The starting design is a 71-residue helical minibinder set against a LAGLIDADG homing endonuclease from Bacillota, possibly just one domain of that protein.

Target sequence: MVDNNTIMESGICIECGAKGIDGLSCYEMFQFPLVWEHNDPKLYDLHFWLVSCYMIQHPSNYTEDGYNLLIKLFTHAYDNKWGTDYILRKNRELVLKIGKITNPLPNHKRKRIYRKWSMTIEDIYINGEKNAINNISKWRDMIRKDLQI

Starting binder sequence: MTYEEILEAFAQAIEDTLLAPGYILTDEQEAAFDAFYEANGGEPTEEDIAAAARELLYREDGERQREILGR

The two are predicted to dock like this:
């Protein structure tokens, strides 16, 4: 199971730099929009973006090749305005071409490298369900800009 | 669709949702699948399978959120 593997030091994620609001880790904050989207079809339309934005900011979940695949998928989907069904089809095709996608190391042995981002899961969590559509869309835009590719 | 084909479609829907290729269902998730399979008389549609996968993940997310709030 993909489980809580984010590491917070002094309430700050050592990977993405998000502040742990209410004493929560990044993974714990991430659980909230996942619940919000269940009862809101318009929010669930952004599900790929919610998950990909989170995972892009936590590269320790992937091998280098798996992370590069995720970045490629995100940027192509963004730049070409792909719909969700097409994105998932392309993901399946790309995964079949690359052998090792997820990081095989136990969570406590994974290397984590800090990167500064303009917007993180902190901004999604703290601004709540009513703002989630706008803020997840903004999060996607900010990551695309921050990637500079 | 056979039982195995329906299970594979269910597992694929979960993998797609989690962006976690190679994901292995937990015992609890397999039990939830079996209950779904029996409830559909062994003949669920593709739409039923995708909805069941989504509902399972939502239930698990809700359980985690409740645990967080109970701290």
């Amino acid at each position: 199971m993909v489980d809580n593997n984010t590491i917070m030091e002094s309430g700050i994620c050592i990977e993405c730099g998000a502040k742990g609001i209410d004493g929560l880790s990044c993974y714990e904050m991430f659980q909230f929009p996942l619940v919000w989207e269940h009862n809101d079809p318009k929010l669930y339309d952004l599900h790929f973006w919610l998950v990909s934005c989170y995972m892009i900011q936590h590269p320790s979940n992937y091998t280098e090749d798996g992370y590069n695949l995720l970045i490629k998928l995100f940027t192509h989907a963004y730049d070409n305005k792909w719909g969700t069904d097409y994105i998932l089809r392309k993901n399946r095709e790309l995964v079949l071409k690359i052998g090792k996608i997820t990081n095989p190391l136990p969570n406590h042995k994974r290397k984590r490298i800090y990167r500064k981002w303009s917007m993180t899961i902190e901004d999604i969590y703290i601004n709540g369900e009513k703002n989630a559509i706008n803020n997840i869309s903004k999060w996607r835009d900010m990551i695309r800009k921050d990637l500079q590719i | 669709m056979t039982y195995e084909e329906i299970l594979e479609a269910f597992a694929q829907a979960i993998e797609d949702t989690l962006l976690a290729p190679g994901y292995i269902l937990t015992d609890e998730q397999e039990a939830a699948f079996d209950a779904f399979y029996e409830a559909n008389g062994g003949e669920p549609t593709e739409e039923d399978i995708a909805a069941a996968a989504r509902e399972l993940l939502y239930r698990e997310d809700g359980e985690r959120q409740r645990e967080i709030l109970g701290r």

The binder's first helix and the following loop form one part of the interface. There, binder Asp16 makes a salt bridge with target Arg92, Thr17 meets target His47, Leu19 nestles against target Phe48, Val51 and Ser52, and Pro21 rests on target Val95 and Ile101. The binder's third helix lies along the target's surface from Leu24 to Tyr44, and its terminal Arg71 pairs with target Glu28.

All structures and binding effects here are computed, so treat them as plausible estimates, not measurements. Each round makes a substitution in the binder and compares the result with the parent, the best design up to that point.

## Round 1: Leu69Phe

Is Leu69Phe beneficial, detrimental or neutral? It is predicted to be highly detrimental. Leu69, near the end of the binder's third helix, leans against target Phe32. An aromatic ring might seem a natural partner for another, but the variant has no reliable modelled placement on the target. Perhaps the larger, stiffer side chain cannot fit where leucine does.

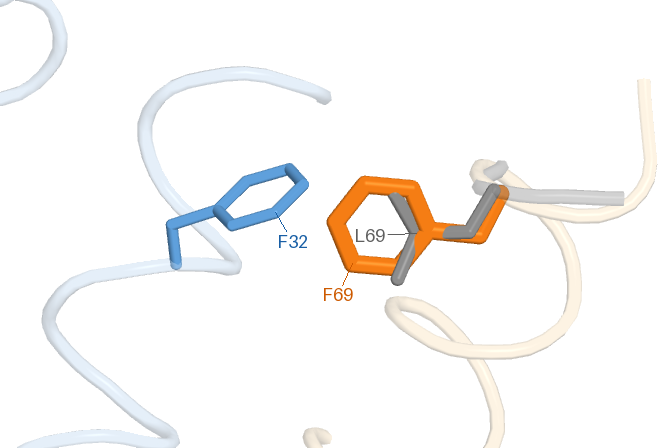
Leu69Phe beside target Phe32, with the old side chain in gray, the new one in orange and target residues in blue. Throughout, dashed lines are the polar contacts of just the one model drawn; some don't hold up in repeat predictions, and the text doesn't count them.

## Round 2: Arg54Leu

Is Arg54Leu worth pursuing for binding? No, it is predicted to bind far worse. In the parent, Arg54 on the third helix lies against target Tyr44. Leucine is shorter and uncharged, but the variant's position on the target is too uncertain to show which difference, if either, matters.

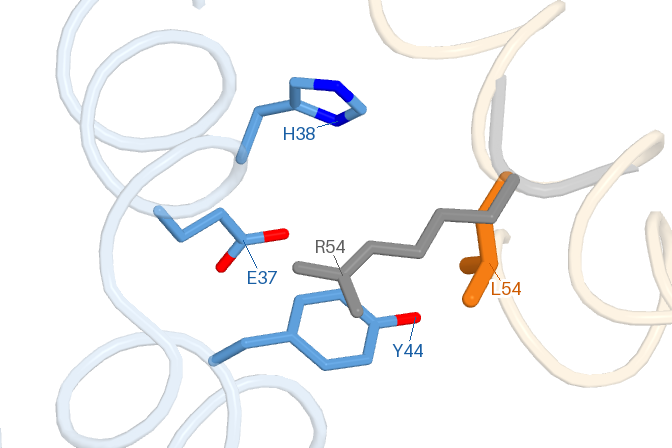
Arg54Leu laid onto the parent's pose, near target Glu37, His38 and Tyr44.

## Round 3: Leu19Asn

Does Leu19Asn come out better, worse or tied? Much worse, by prediction. From the binder's loop, Leu19 sets its side chain against target Phe48, Val51 and Ser52, while its backbone hydrogen-bonds to target Tyr62. The variant finds no convincing pose. Asparagine is close to leucine in size, so its polar amide is the likely mismatch with this mostly hydrophobic patch.

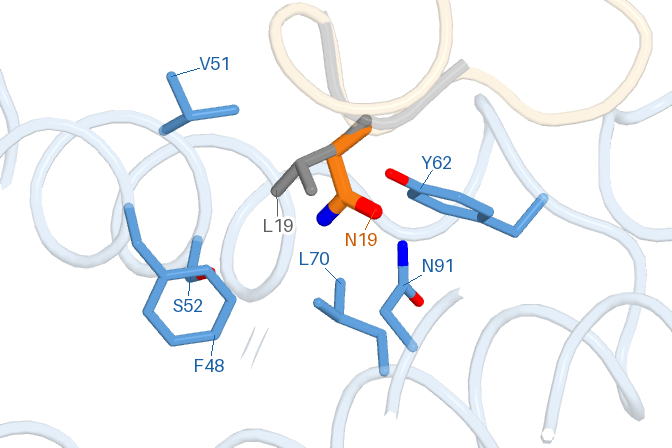
Leu19Asn among target Phe48, Val51, Ser52 and Tyr62.

## Round 4: Leu19Asp

Would Leu19Asp bind less well than the parent? Yes, far less well in the prediction. Again, no dependable pose emerges. Aspartate would bring a negative charge to where leucine meets target Phe48 and Val51. Taking a carboxylate out of water is costly without a compensating partner, which plausibly explains the result.

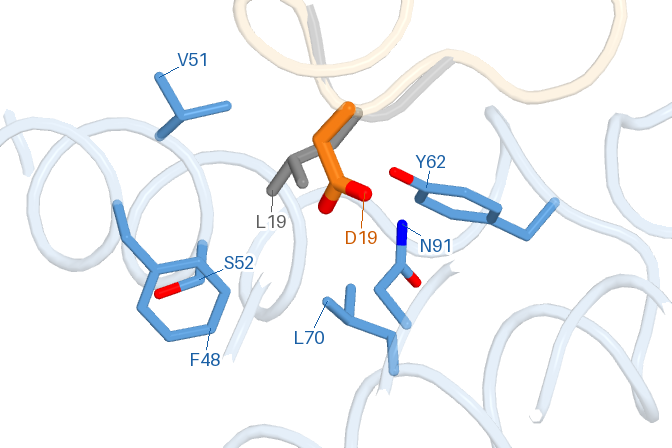
Leu19Asp laid onto the parent's pose, near target Phe48, Val51, Ser52 and Tyr62.

## Round 5: Ile68Arg

Which way does Ile68Arg move binding? Predicted binding goes down. Ile68, on the third helix, fits against target Leu24, Glu28, Gln31 and Phe32. Arginine could in principle pair with that glutamate, but the variant cannot be placed with confidence. A compact hydrophobic side chain probably fills this site better than a long, charged one.

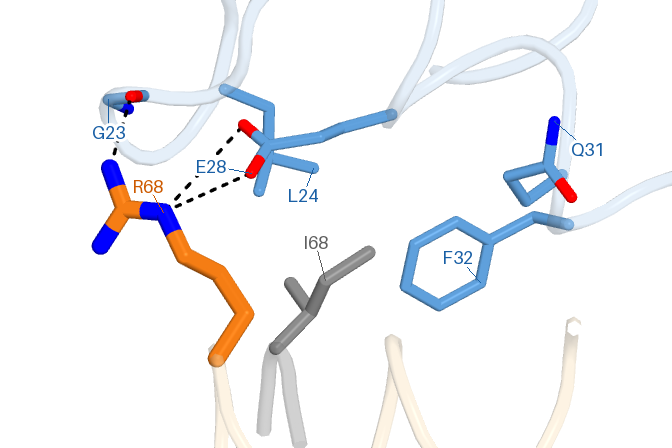
Ile68Arg beside target Leu24, Glu28, Gln31 and Phe32.

## Round 6: Thr17His

Is Thr17His a good idea or a bad one? A good one: predicted affinity rises. Thr17, on the first helix, touches target His47 and hydrogen-bonds to it through the binder's backbone. Histidine keeps that arrangement and adds a side-chain hydrogen bond to His47. Its ring can donate or accept such a bond while also offering a flat packing surface, which likely accounts for the gain. Thr17His is carried forward into the new parent.

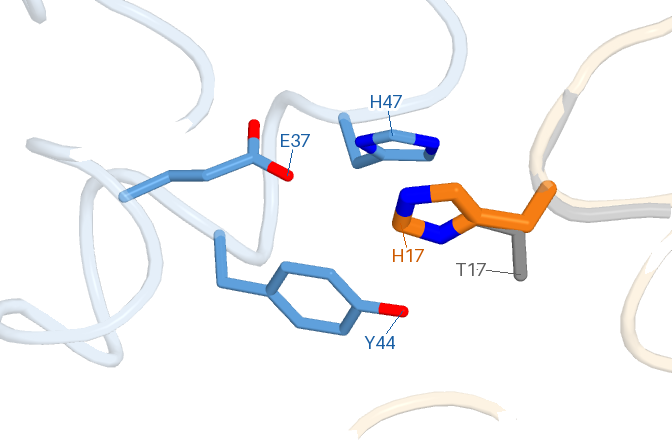
Thr17His beside target His47, with Glu37 and Tyr44 nearby.

## Round 7: Gln65Leu

Does Gln65Leu help, harm or make no difference? It is predicted to be about neutral. Gln65, on the third helix, rests against target Phe32 and Val35, and leucine does the same. Although these partners are hydrophobic, removing the amide brings no clear benefit, perhaps because glutamine's carbon stem already covers them adequately. The parent keeps Gln65.

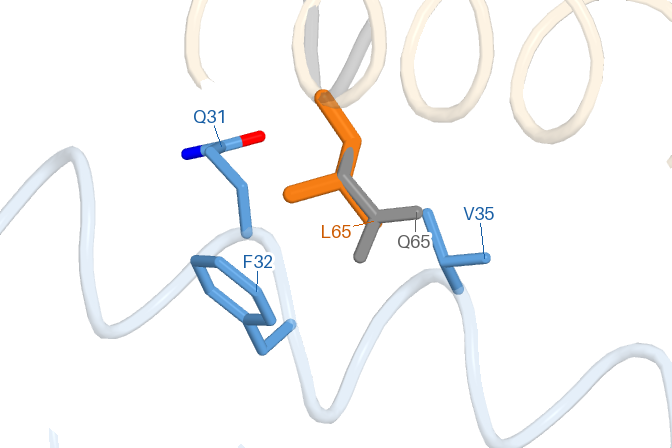
Gln65Leu beside target Gln31, Phe32 and Val35.

## Round 8: Gln29Tyr

Does Gln29Tyr merit following up for binding? No, its predicted binding is far worse. Gln29, on the binder's second helix, has no lasting contact with the target. Tyrosine only grazes target Met1, and the binder shifts its position. The bulky ring may disturb how the binder seats itself while offering almost nothing in return.

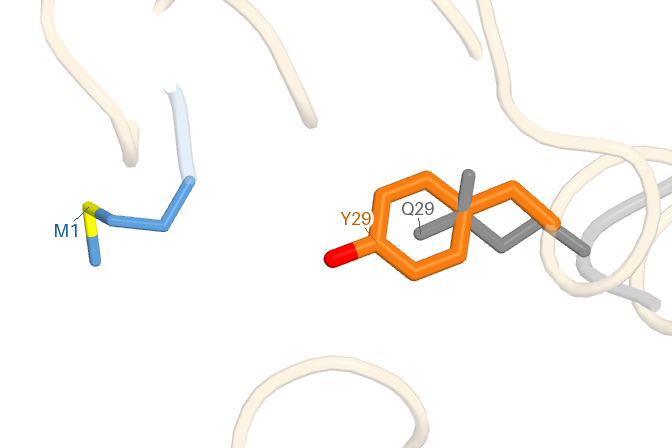
Gln29Tyr near target Met1.

## Round 9: Arg64Glu

Is Arg64Glu better than the parent, worse or level with it? Worse, as modelled. In this parent, Arg64 on the third helix lies along target Tyr27 and Gln31 and hydrogen-bonds to both. Glutamate still touches Gln31 but loses the hydrogen bonds and all contact with Tyr27. The site appears to suit arginine's reach and hydrogen-bond donors, which the shorter acid lacks.

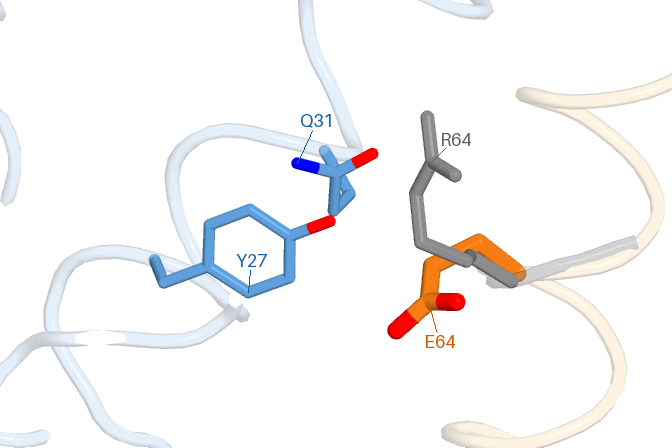
Arg64Glu beside target Tyr27 and Gln31.

## Round 10: Tyr23His

Would Tyr23His weaken binding? No, it is expected to bind about as well. Tyr23, in the loop after the binder's first helix, rests on target Val2. The smaller histidine gives that up and merely brushes target Met1, which suggests that the Val2 contact contributes little. The parent keeps Tyr23.

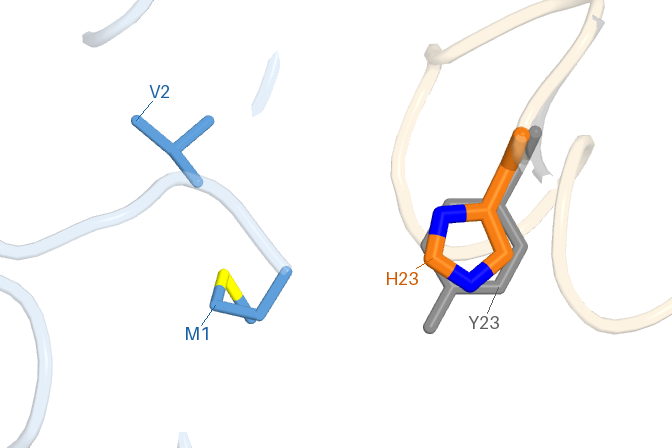
Tyr23His near target Met1 and Val2.

## Round 11: Tyr23Trp

In which direction does Tyr23Trp take binding? Downward, according to the prediction. Tryptophan settles against target Met1 in place of Val2. Elsewhere, binder Asp61 gains a hydrogen bond to target His38, while binder Arg64 stops lying against target Tyr27. Since histidine also leaves Val2 and is tolerated, the trouble more likely comes from accommodating the larger ring.

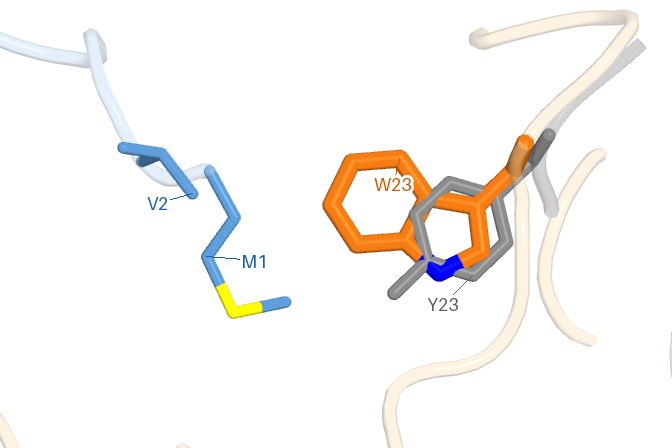
Tyr23Trp near target Met1 and Val2.

## Round 12: Leu19Phe

Good move or bad move, Leu19Phe? Bad: predicted binding drops steeply. Phenylalanine still meets target Phe48 and Val51 and reaches target Leu88 and Asn91, but it loses the contact with target Ser52 and the backbone hydrogen bond to target Tyr62. Hydrophobicity alone is apparently not enough here. The ring may be too large to let the loop sit as it does with leucine.

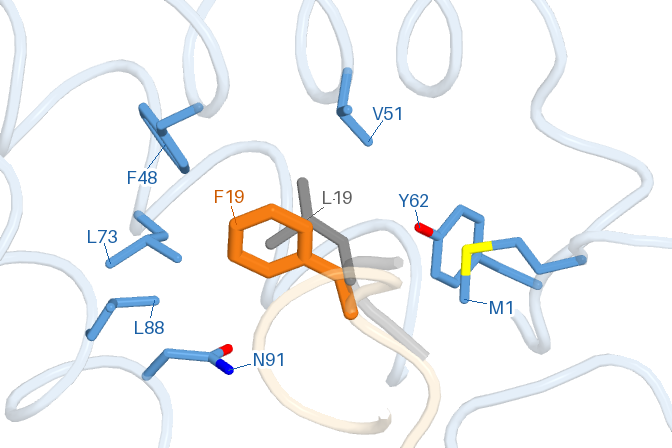
Leu19Phe among target Phe48, Val51, Tyr62, Leu88 and Asn91.

## Round 13: Glu60Asn

Is the effect of Glu60Asn favorable, unfavorable or neutral? The computed effect is unfavorable. Neither side chain at this third-helix position keeps in touch with the target, yet contacts change elsewhere. Binder His17 and Tyr58 pick up target Tyr44 and Val35, respectively, and the backbone of binder Pro21 hydrogen-bonds to target Thr102. Meanwhile, binder Asp16, Asp61 and Arg64 lose their packing against target Leu88, Leu34 and Tyr27, respectively. This mixed exchange gives no clear explanation, though asparagine's poorer fit in helices could contribute.

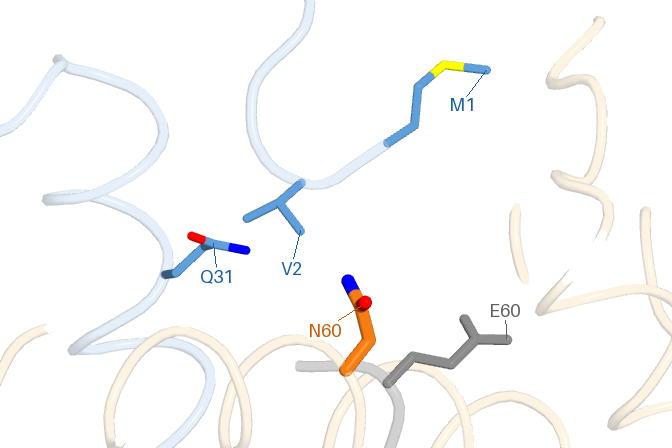
Glu60Asn, with target Met1, Val2 and Gln31 drawn.

## Round 14: Gln65Trp

Is Gln65Trp a promising route to tighter binding? No, binding is predicted to weaken. Tryptophan lies against target Phe32 and Val35, just as glutamine and leucine do, so the contacts do not explain the decline. One possibility is that the site takes a medium side chain more comfortably than a large double ring.

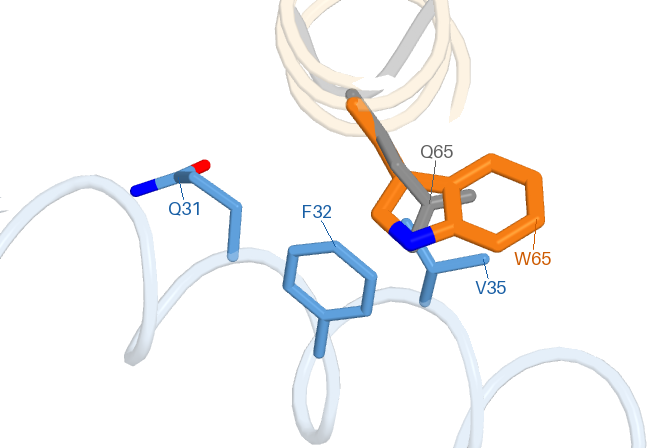
Gln65Trp beside target Gln31, Phe32 and Val35.

## Round 15: Arg71Tyr

Does Arg71Tyr win, lose or tie against the parent? In the prediction it loses by a wide margin. Arg71, the binder's last residue, forms a salt bridge with target Glu28. The uncharged tyrosine makes no lasting contact with the target, and binder Arg64 also loses its packing against target Tyr27. The charge pair may help hold this end of the binder in place.

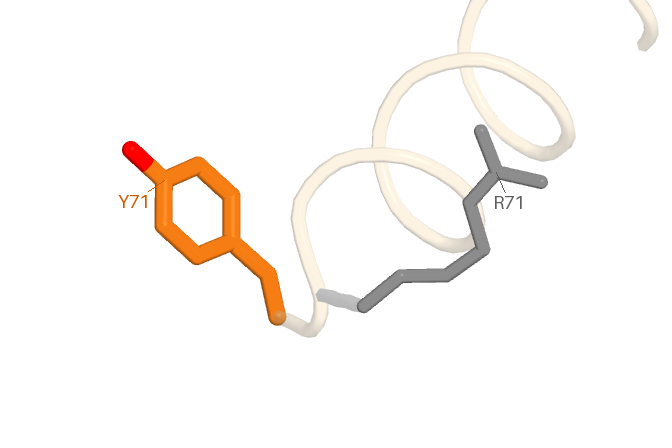
Arg71Tyr, with the parent laid onto the variant's pose and no target residue near enough to draw.

## Round 16: Arg54Val

Would Arg54Val bind more weakly than the parent? No, predicted binding is about the same. Valine hardly reaches target Tyr44, which arginine lies against, but binder His17 now touches that tyrosine. Arginine is therefore not essential in this parent. The contacts do not settle why leucine fared so differently, although it was tried before His17 was present. The parent keeps Arg54.

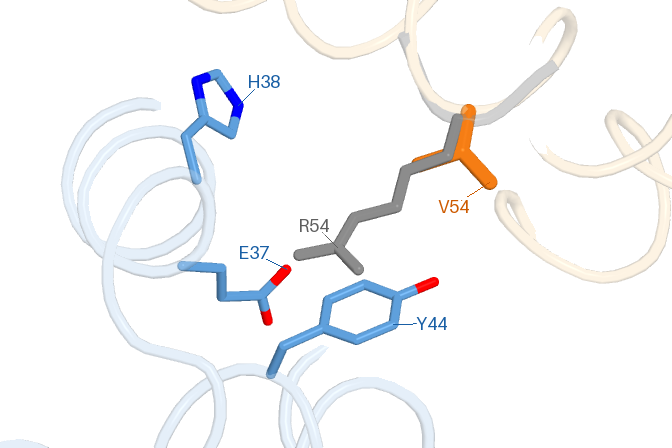
Arg54Val near target Glu37, His38 and Tyr44.

## Round 17: Pro21Ser

Does Pro21Ser send binding up or down, or leave it unchanged? Up: modelled binding improves. Pro21, in the binder's loop, rests on target Val95 and Ile101. Serine gives up Val95 but stays against Ile101, and its hydroxyl hydrogen-bonds to the backbone of target Ile101 and Thr102. Its own backbone also bonds to Thr102.

Target loops often expose backbone groups that a small polar residue can satisfy. Proline has neither a hydroxyl nor a backbone NH, so the new bonds probably outweigh the lost packing. Pro21Ser joins Thr17His in the new parent.

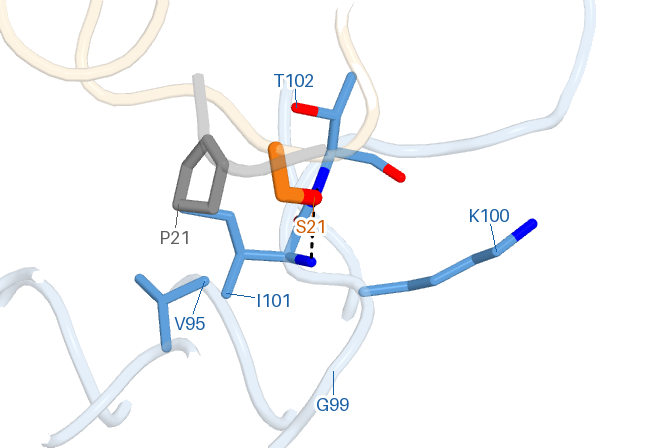
Pro21Ser beside target Val95, Ile101 and Thr102.

## Round 18: Leu19Asn

Is Leu19Asn a good or bad idea in the current parent? Bad, with a large fall in predicted affinity. This time there is a pose to inspect. Asparagine keeps the backbone hydrogen bond to target Tyr62 and still touches target Val51, but loses target Phe48 and Ser52. The backbone bond apparently cannot make up for the loss of leucine's close, nonpolar fit.

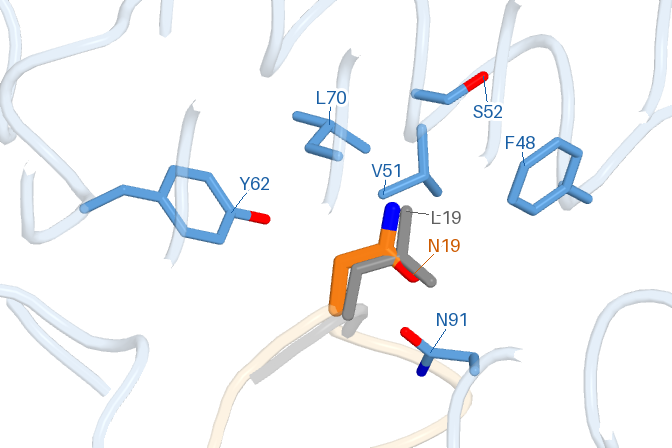
Leu19Asn among target Phe48, Val51, Ser52 and Tyr62.

## Round 19: Ile68Lys

Is Ile68Lys helpful, harmful or neutral? It is predicted to be very harmful. In this parent, Ile68 sits against target Glu28, Gln31 and Phe32. Lysine touches target Leu24 and Glu28 and forms a salt bridge with the latter, but leaves Gln31 and Phe32. Binder Arg71 loses its own bridge to Glu28, and binder Arg64 no longer lies against target Tyr27. The new charge pair thus seems only to replace an existing one, at the expense of packing.

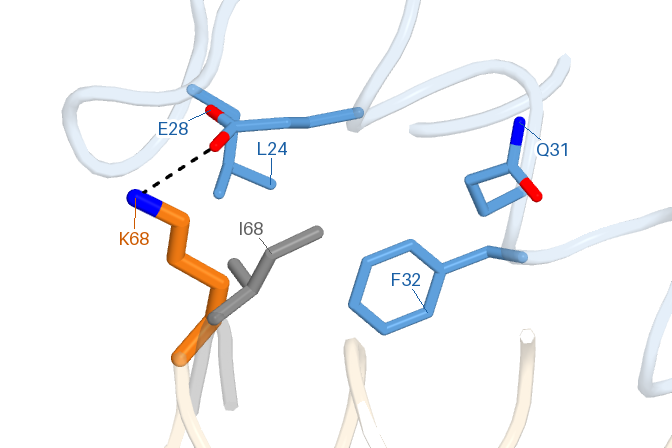
Ile68Lys beside target Leu24, Glu28, Gln31 and Phe32.

## What this target wants

The best design overall is Thr17His + Pro21Ser. It is predicted to bind far better than the start, and its interface is modelled with confidence.

Final binder sequence: MTYEEILEAFAQAIEDHLLASGYILTDEQEAAFDAFYEANGGEPTEEDIAAAARELLYREDGERQREILGR

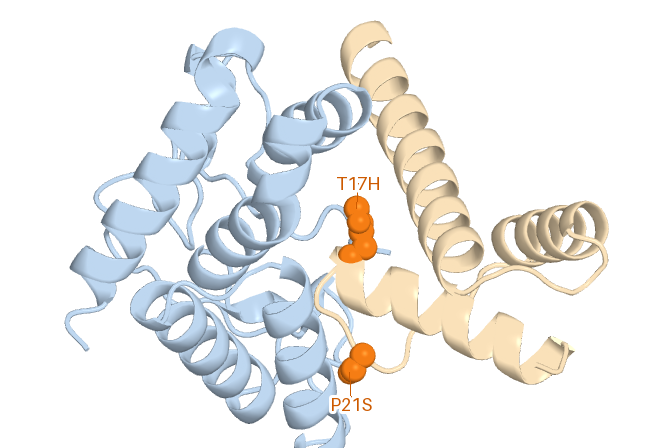
The final complex, with the target in pale blue, the binder in pale orange and the Thr17His + Pro21Ser side chains as orange spheres.

Around the binder's first helix and loop, the predictions favor a hydrophobic anchor flanked by hydrogen-bonding residues. Leu19 fits target Phe48, Val51 and Ser52 while its backbone bonds to target Tyr62, and the polar, charged and aromatic replacements tried all fare much worse. Histidine at 17 suits target His47, and serine at 21 suits the backbone of target Ile101 and Thr102. Binder Asp16 keeps its salt bridge to target Arg92, though its importance is untested.

Along the third helix and tail, the predictions favor the aliphatic Ile68 and Leu69 against target Phe32, Arg64 donating hydrogen bonds to target Tyr27 and Gln31, and Arg71 pairing with target Glu28. Binder position 65 accepts glutamine or leucine, position 54 tolerates valine when His17 is present, and position 23 in the loop takes tyrosine or histidine.

The predictions argue against larger aromatic rings at binder positions 19, 23, 29, 65 and 69, a positive charge at 68, and giving up arginine at 64 or 71. They also favor keeping Gln29 and Glu60, a reminder that residues with no lasting target contact can still matter.